# Shaping a minibinder for a DUF2147 protein

The target is a DUF2147 domain-containing protein from Bacteroidota: MKAVSILVLLLATFTLQAQDIFGKWKTIDDNTGKPRSVVEIYEKDGKAYGKILKLFREPGEDPDPICDECTDYRKNQRVIGMTIITDMVRDGDEWEDGEILDPENGKVYDCKLWVEDGKLKVRGYVAFFFRTQTWLPYTGE

The starting binder has 87 residues: MKLSKKKLTEEGIELLRKAFKIYEKYEKIPNFKNNPGLVYKAKEEIAELLLEEGYFFADSKEEIIDELNDGFLELMEFIEEVLKELE

A model of the two together, with the target as the first chain:
């Protein structure tokens, strides 16, 4: 076994394992292609959570909105700093069994997360119907 | 098709019943599954229902229709089987 072959094998395995959900992600408006927010996904007590760090506001939008449509402890709380992804549990290469809040309408959805080609896939469910968003890595401005 | 492992709520079951009732109207039409225009109309009406329910990050029925395009008939058949088991 040669050192070069071992290094190549390790780099290949490292890149596959480095595709995890943790870190900072730009959420993208599917209609405009523009960033909407930055969400940080982190682990706490073996589960994954997501917190809004920043909003990209258009002219005329409220720069510091609250979740006035929320129906839980997040009602009337600032959207910036809010934990919107909760209680995600790892299942192989995916995270599931948790929830995601849409702070614009206050609705909470069952959630699934995975990384595909260095991009975060975020799937929200209403019963068996679902939609998947793609969030991009955020490296700062 | 990947599904949430969480149990369906009563609200979720009722949504499935509404969606299947819409689908059933179209399924009764001869050659429905081979008629792209009728399949699209079924998707469109179901997308309108889902938009009213607050479909995940969707702002228009067109976004929902786009998500439904792959595997729609299989999904509706699966929903029918689930609803039969709940009877």
């Amino acid at each position: 076994m040669k050192a070069v072959s071992i290094l190549v094998l390790l780099l290949a395995t490292f890149t596959l394992q480095a595709q995890d959900i943790f870190g900072k992600w730009k959420t993208i408006d599917d209609n405009t292609g523009k960033p909407r927010s930055v969400v940080e996904i982190y682990e706490k007590d073996g589960k994954a959570y997501g917190k809004i760090l920043k909003l990209f506001r258009e002219p005329g939008e409220d720069p510091d909105p609250i979740c006035d449509e929320c129906t839980d402890y997040r009602k009337n709380q600032r959207v910036i700093g809010m934990t919107i992804i909760t209680d995600m549990v790892r299942d192989g290469d995916e995270w599931e069994d948790g929830e995601i809040l849409d702070p614009e309408n206050g609705k909470v959805y069952d959630c699934k997360l995975w990384v595909e080609d260095g991009k975060l896939k975020v799937r929200g469910y209403v019963a068996f119907f679902f939609r998947t968003q793609t969030w991009l890595p955020y490296t700062g401005e | 098709m990947k599904l949430s492992k969480k149990k369906l709520t009563e609200e979720g079951i009722e949504l499935l019943r509404k969606a299947f009732k819409i689908y059933e109207k179209y399924e009764k039409i001869p050659n429905f599954k081979n008629n792209p225009g009728l399949v699209y109309k079924a998707k469109e009406e179901i997308a309108e229902l889902l938009l009213e329910e607050g479909y995940f990050f969707a702002d228009s029925k067109e976004e929902i229709i786009d998500e439904l395009n792959d595997g729609f008939l299989e999904l509706m058949e699966f929903i029918e089987e689930v609803l039969k088991e709940l009877e």

The site on the target combines a hydrophobic stretch, V126 through F130, with Y109 and charged residues such as D29, D102 and R131. All structures here are computer models, and the outcomes are predicted from them rather than measured.

Each round mutates the working design, the best binder so far. Mutated residues are always the binder's, and their contact partners are the target's.

## The strands and the hydrophobic stretch

What comes of F to L at position 56 and M to W at position 76?

F56 rests against target I100, Y109, V122 through G124 and R131, while M76 grazes F129. The modelled interaction gets much weaker, so the starting design stays. No reliable placement emerges, though leucine may cover too little of the ring's patch.

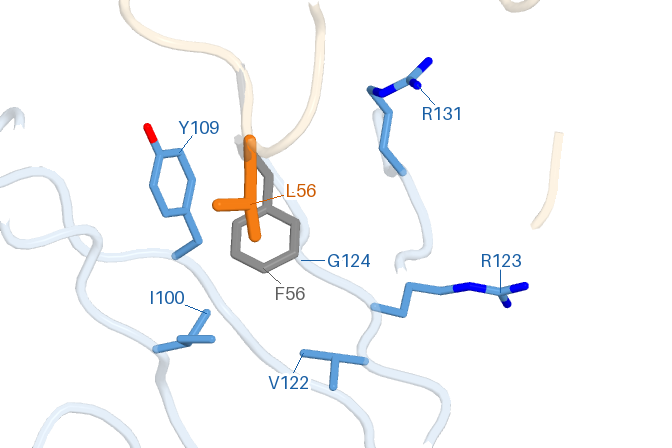
F to L at position 56, with the old side chain gray, the new one orange, and target residues including Y109 and R131 blue. Dashes in these pictures mark polar contacts in a single prediction; a bond that most other predictions lack is treated as absent in the text.

What about I to F at position 46, E to A at position 63 and E to K at position 67?

I46 touches target F129, E63 forms a salt bridge with R131, and E67 lies against that arginine. The set is predicted to be very harmful and is dropped. The pose is uncertain, but replacing negative charge with positive near R131 is plausibly costly.

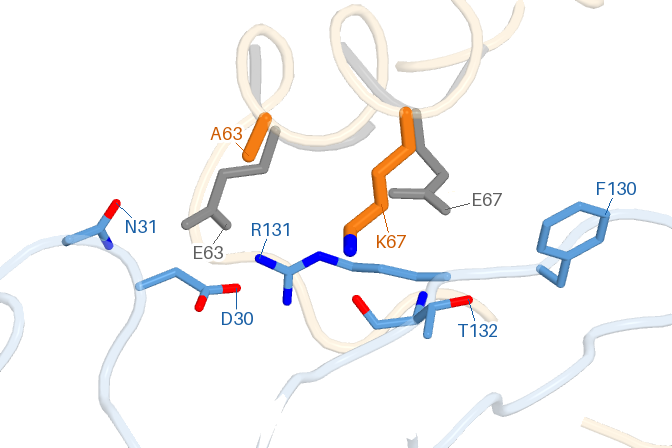
E to A at position 63 and E to K at position 67, with target D30 and R131.

How do S to T at position 60 and F to Y at position 78 fare?

S60 has no lasting partner, and F78 leans on target F128. The pair is predicted to improve binding and is kept. Y78 stays on F128, T60 remains free, and binder K2 and S4 now reach target F130 and Y125. These contacts do not reveal which mutation helps.

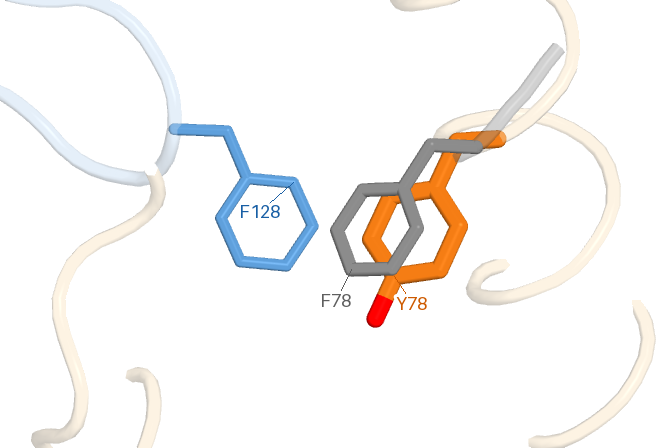
F to Y at position 78, with target F128.

What follows from L to I at position 3, A to E at position 58 and L to Y at position 75?

L3 contacts target F128, A58 brushes R131, and L75 meets F129. This round is predicted to impair binding severely and is discarded. Without a dependable pose, crowding by the larger tyrosine is only a guess.

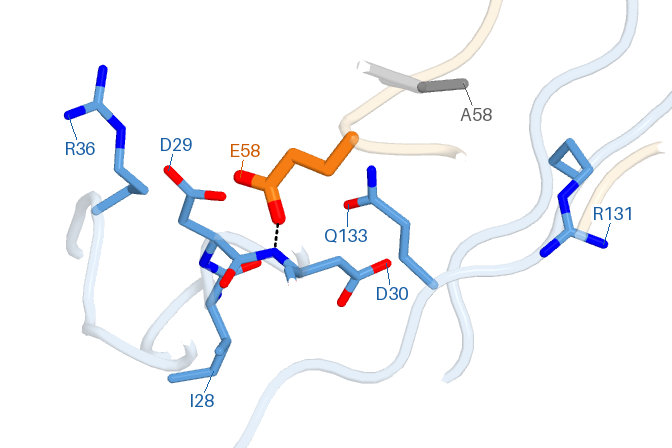
A to E at position 58, with target D29, D30 and R131.

## The binder's central loop and N-terminal region

What happens with Y to I at position 55, F to E at position 56 and E to V at position 63?

Y55 covers target V126 and F129 through R131, hydrogen bonding to the F130 backbone. F56 occupies its strand patch, and E63 pairs with R131. The modelled interaction becomes far weaker, and the set is dropped. I55 retains only V126, E56 bonds to K107 and Y109, and V63 merely touches R131. A new salt bridge to K107 apparently cannot repay the lost packing and R131 pairing.

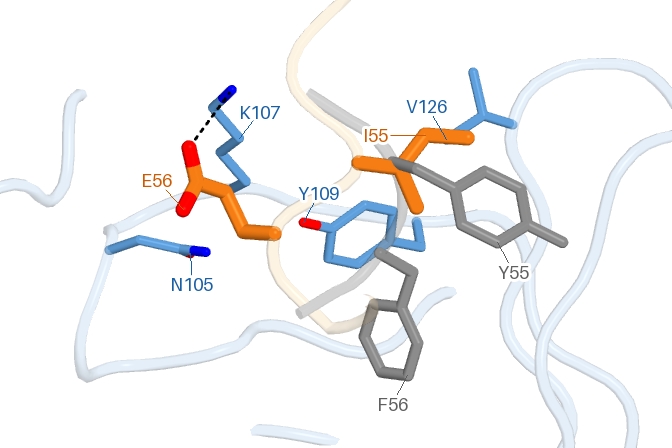
Y to I at position 55 and F to E at position 56, with target K107, Y109 and V126.

And K to Y at position 2 with Y to E at position 55?

K2 touches target F130, and Y55 spans the hydrophobic stretch. Predicted to be very harmful, the pair is rejected. The binder has no convincing placement, perhaps because a carboxylate suits that greasy surface poorly.

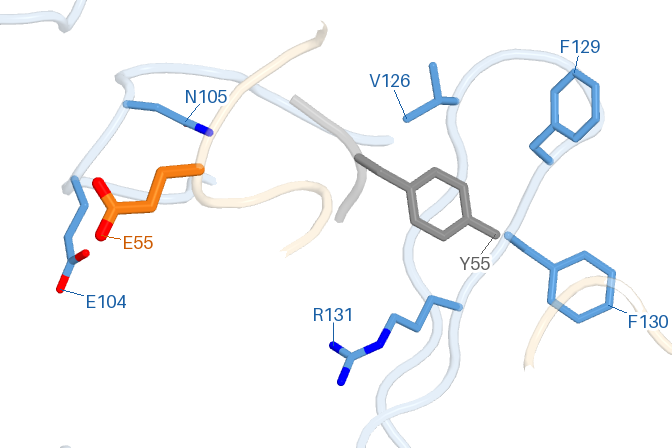
Y to E at position 55, with target V126, F129 and F130.

What do L to K at position 3, G to E at position 12 and F to Y at position 57 do?

L3 meets target F128, G12 skims A127, and F57 contacts I100, D102, R131 and Q133. The modelled interaction gets stronger, and all three join the working design. K3 adds a salt bridge to D110, E12 hydrogen bonds to the A127 backbone, and Y57 keeps R131 and Q133. The added polar links, including a salt bridge from binder E67 to target R131, may explain the gain.

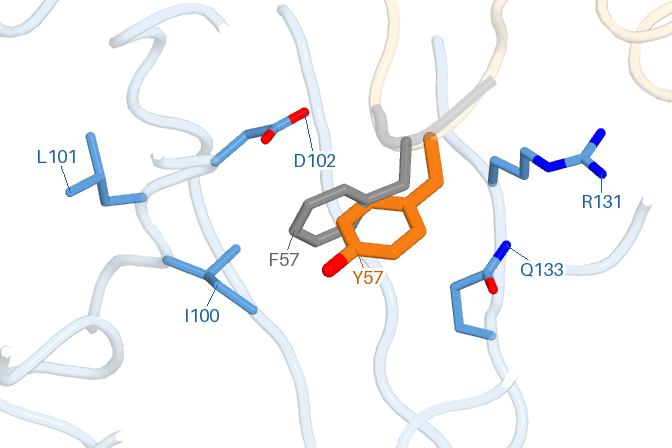
F to Y at position 57, with target D102, R131 and Q133.

How does the binder take K to H at position 5 and L to F at position 68?

K5 forms salt bridges with target D91 and E96, and L68 sits against F129. The pair is predicted to be harmful and is set aside. F68 still meets F129, but H5 only grazes D97, so lost charge pairing is a likely contributor.

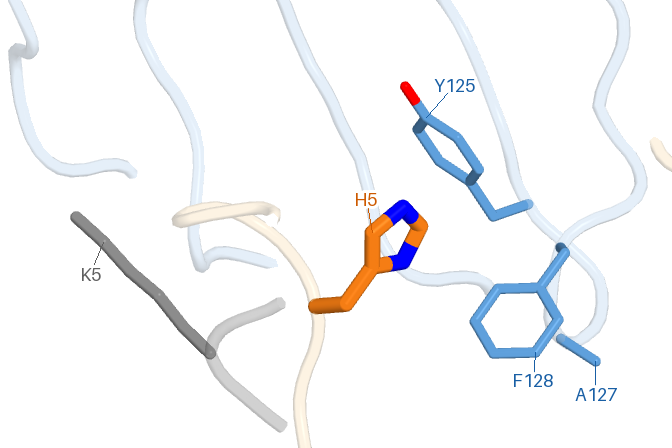
K to H at position 5, with target Y125, A127 and F128.

What of M to R at position 1 and L to W at position 15?

M1 rests on target F130, while L15 hardly reaches V126. The modelled interaction weakens sharply, and neither is kept. W15 settles against V126, but R1 leaves F130, and binder L8 and E12 lose links to target A127. The bulky indole may displace its neighbors.

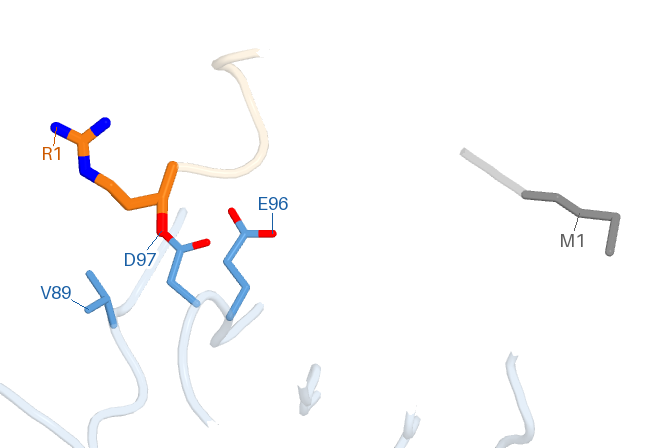
M to R at position 1, with target V89, E96 and D97.

What if Y to F at position 57 and T to S at position 60 restore the starting residues?

Y57 contacts target R131 and Q133, and T60 has no stable partner. The reversal is predicted to impair binding, so Y57 and T60 stay. F57 regains D102 and S60 remains free, while binder E67 loses its salt bridge to target R131. These mixed changes offer no clear explanation.

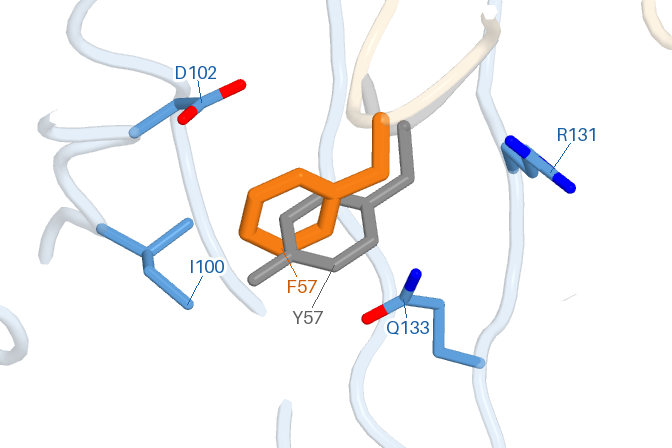
Y to F at position 57, with target D102, R131 and Q133.

Where do E to Q at position 53 and F to Q at position 56 lead?

E53 makes a backbone hydrogen bond to target K107, and F56 covers the patch around Y109 and R131. The modelled interaction gets far weaker, and both are dropped. No trustworthy pose results, but glutamine probably cannot replace the ring's nonpolar surface.

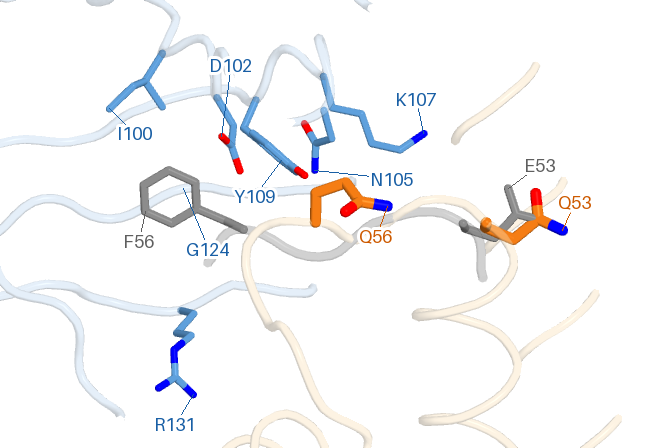
E to Q at position 53 and F to Q at position 56, with target K107, Y109 and R131.

## The surfaces around target R131 and F129

How do A to D at position 58 and L to E at position 68 turn out?

A58 lightly touches target R131, and L68 contacts F129. This round is predicted to be harmful and is not kept. The binder shifts, D58 just brushes N31, E68 has no steady partner, and binder Y55 leaves target F129 and F130. A charge beside F129 is likely unwelcome.

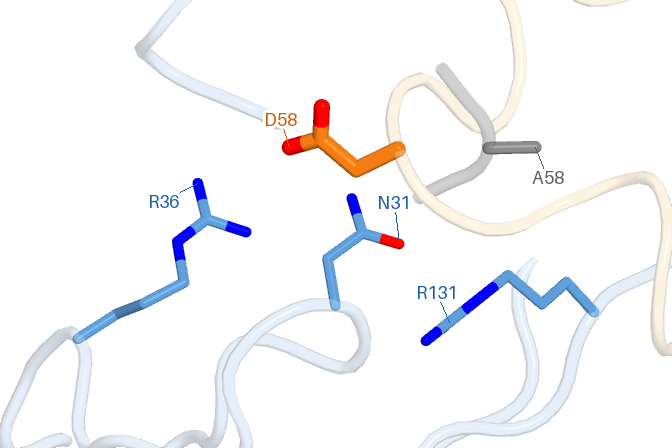
A to D at position 58, with target N31, R36 and R131.

What about K to L at position 6, L to R at position 8 and F to Y at position 56?

K6 touches target D97 and pairs with D110, L8 lies on A127 and F128, and F56 holds its patch. The set is predicted to impair binding greatly and is rejected. The placement is unresolved, though adding polarity at hydrophobic contacts could be responsible.

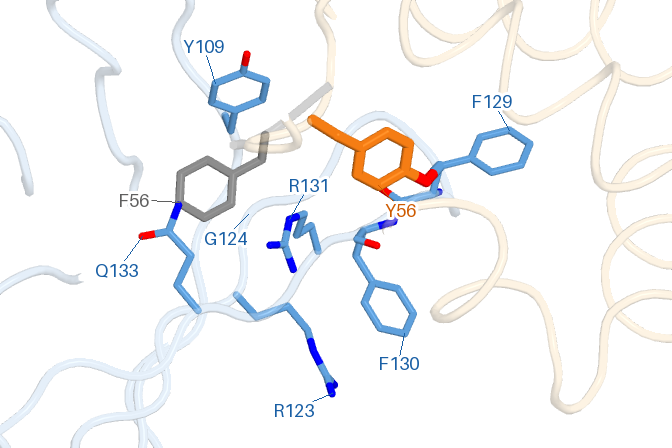
F to Y at position 56, with target Y109, G124 and R131.

What comes of K to R at position 6 and A to H at position 58?

K6 pairs with target D110, while A58 only skims R131. The modelled interaction gets much stronger, and both enter the working design. R6 has no lasting contact, but H58 hydrogen bonds to D29 and D102, lies against R36, and links backbone to backbone with D30. The binder shifts, bringing its L15 and A19 onto target F129 as its Y55 leaves. Histidine can donate hydrogen bonds to acids, which plausibly suits this corner, although it is not tested alone.

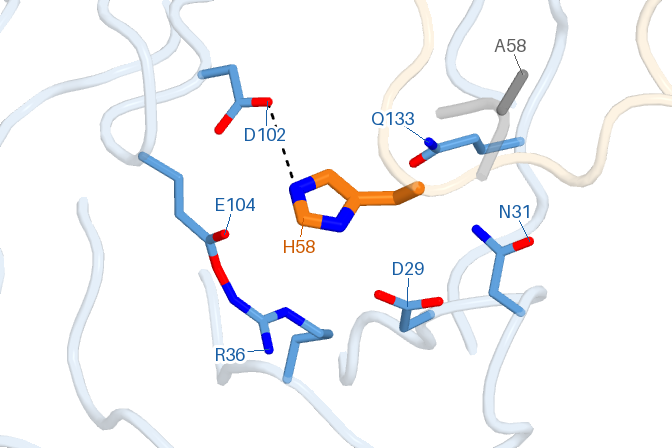
A to H at position 58, with target D29, R36 and D102.

How do K to E at position 2 and A to I at position 19 fare?

K2 sits near the like-charged target K112, and A19 touches F129. The pair is predicted to be very harmful and is discarded. E2 finds no stable partner, and I19 keeps F129 while binder L15 and I46 lose it. The branched side chain may crowd them out.

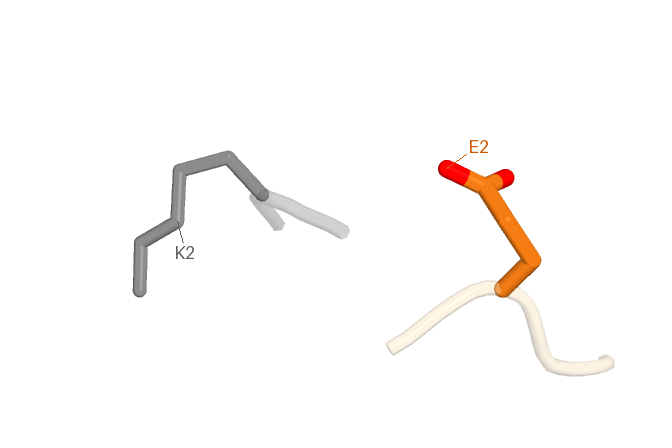
K to E at position 2, with no target residue near enough to draw.

What happens with L to W at position 50 and E to S at position 63?

L50 meets target F129, and E63 forms a salt bridge with R131 near D30. A much weaker modelled interaction leaves the working design unchanged. W50 keeps F129, S63 hydrogen bonds to R131, and binder L15 loses target V126 and F129. Extra bulk and the missing charge may both matter.

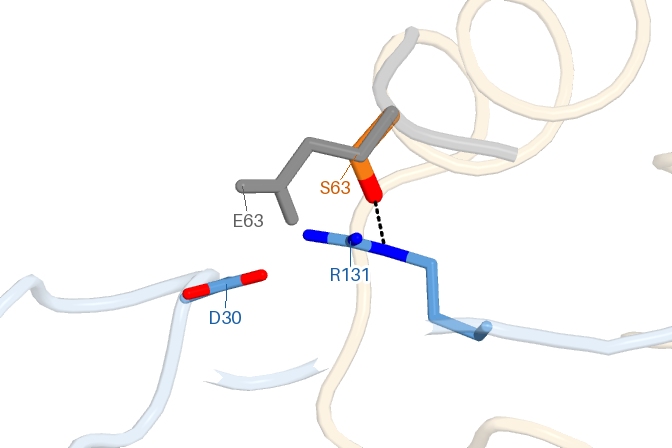
E to S at position 63, with target D30 and R131.

What follows from reverting K to L at position 3, E to G at position 12 and H to A at position 58?

K3 is now free, E12 bonds to the target A127 backbone, and H58 engages D29 and D102. The reversal is predicted to impair binding severely and is dropped. The pose shifts and L3 regains F128, but G12 and A58 scarcely reach the target. Their lost hydrogen bonds seem the likeliest cause.

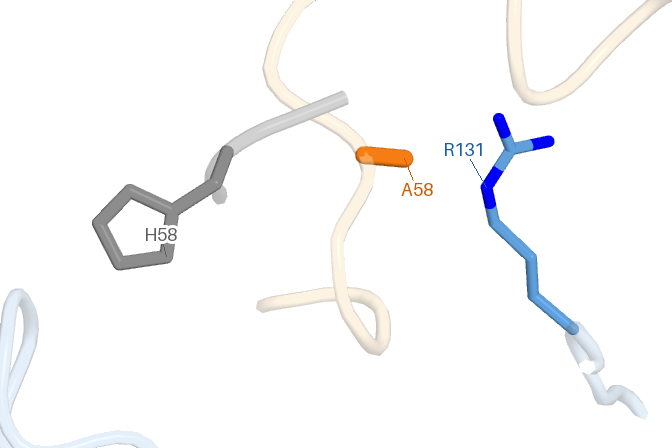
H to A at position 58, with target R131.

And K to Y at position 2 with E to V at position 67?

K2 lies near target K112, while E67 touches F130 and pairs with R131. The modelled interaction gets weaker, so neither stays. Y2 reaches F128 and V67 retains F130, but this packing probably falls short of replacing the salt bridge.

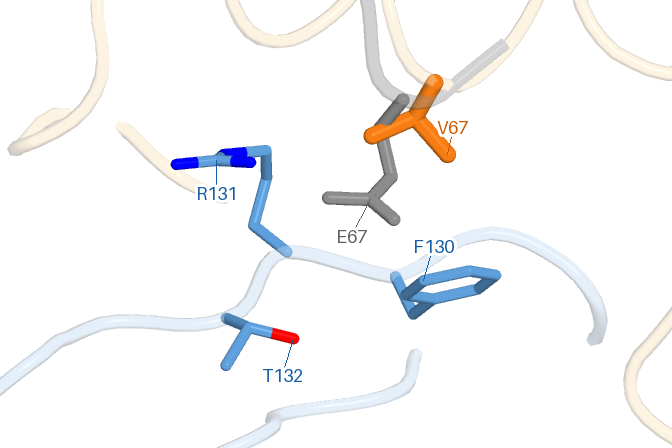
E to V at position 67, with target F130, R131 and T132.

## The whole interface

The best design carries K3, R6, E12, Y57, H58, T60 and Y78, and is predicted to bind far better than the start: MKKSKRKLTEEEIELLRKAFKIYEKYEKIPNFKNNPGLVYKAKEEIAELLLEEGYFYHDTKEEIIDELNDGFLELMEYIEEVLKELE

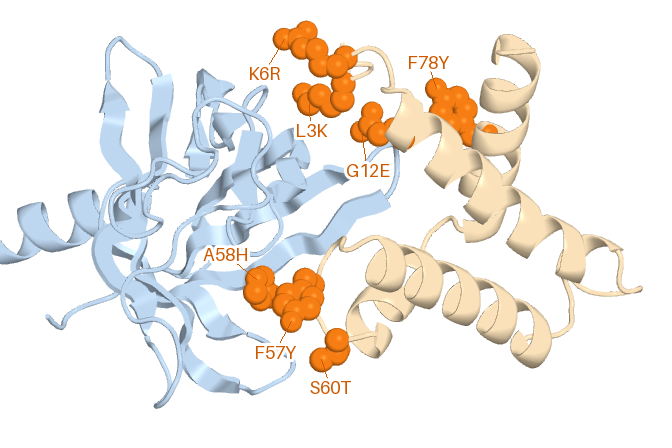
The final complex, with the target pale blue, the binder pale orange, and side chains that differ from the start as orange spheres.

The predictions favor a hydrophobic cradle for target V126 through F129, built from binder L8, L15, L16, A19, I46, L50, L68, L75, Y78, I79 and V82. They also favor the binder's aromatic Y55 and F56, which finish against target Y109 and V126. Around this core, they prefer histidine at position 58 for target D29 and D102, glutamate at position 12 for the A127 backbone, and glutamates at positions 63 and 67 for R131.

Because the mutations come in groups, each preference is an inference. Still, the predictions argue against enlarging binder positions 15, 19, 46, 50, 68 or 75, putting charges into the cradle, replacing Y55 or F56, or removing the acids that face target R131.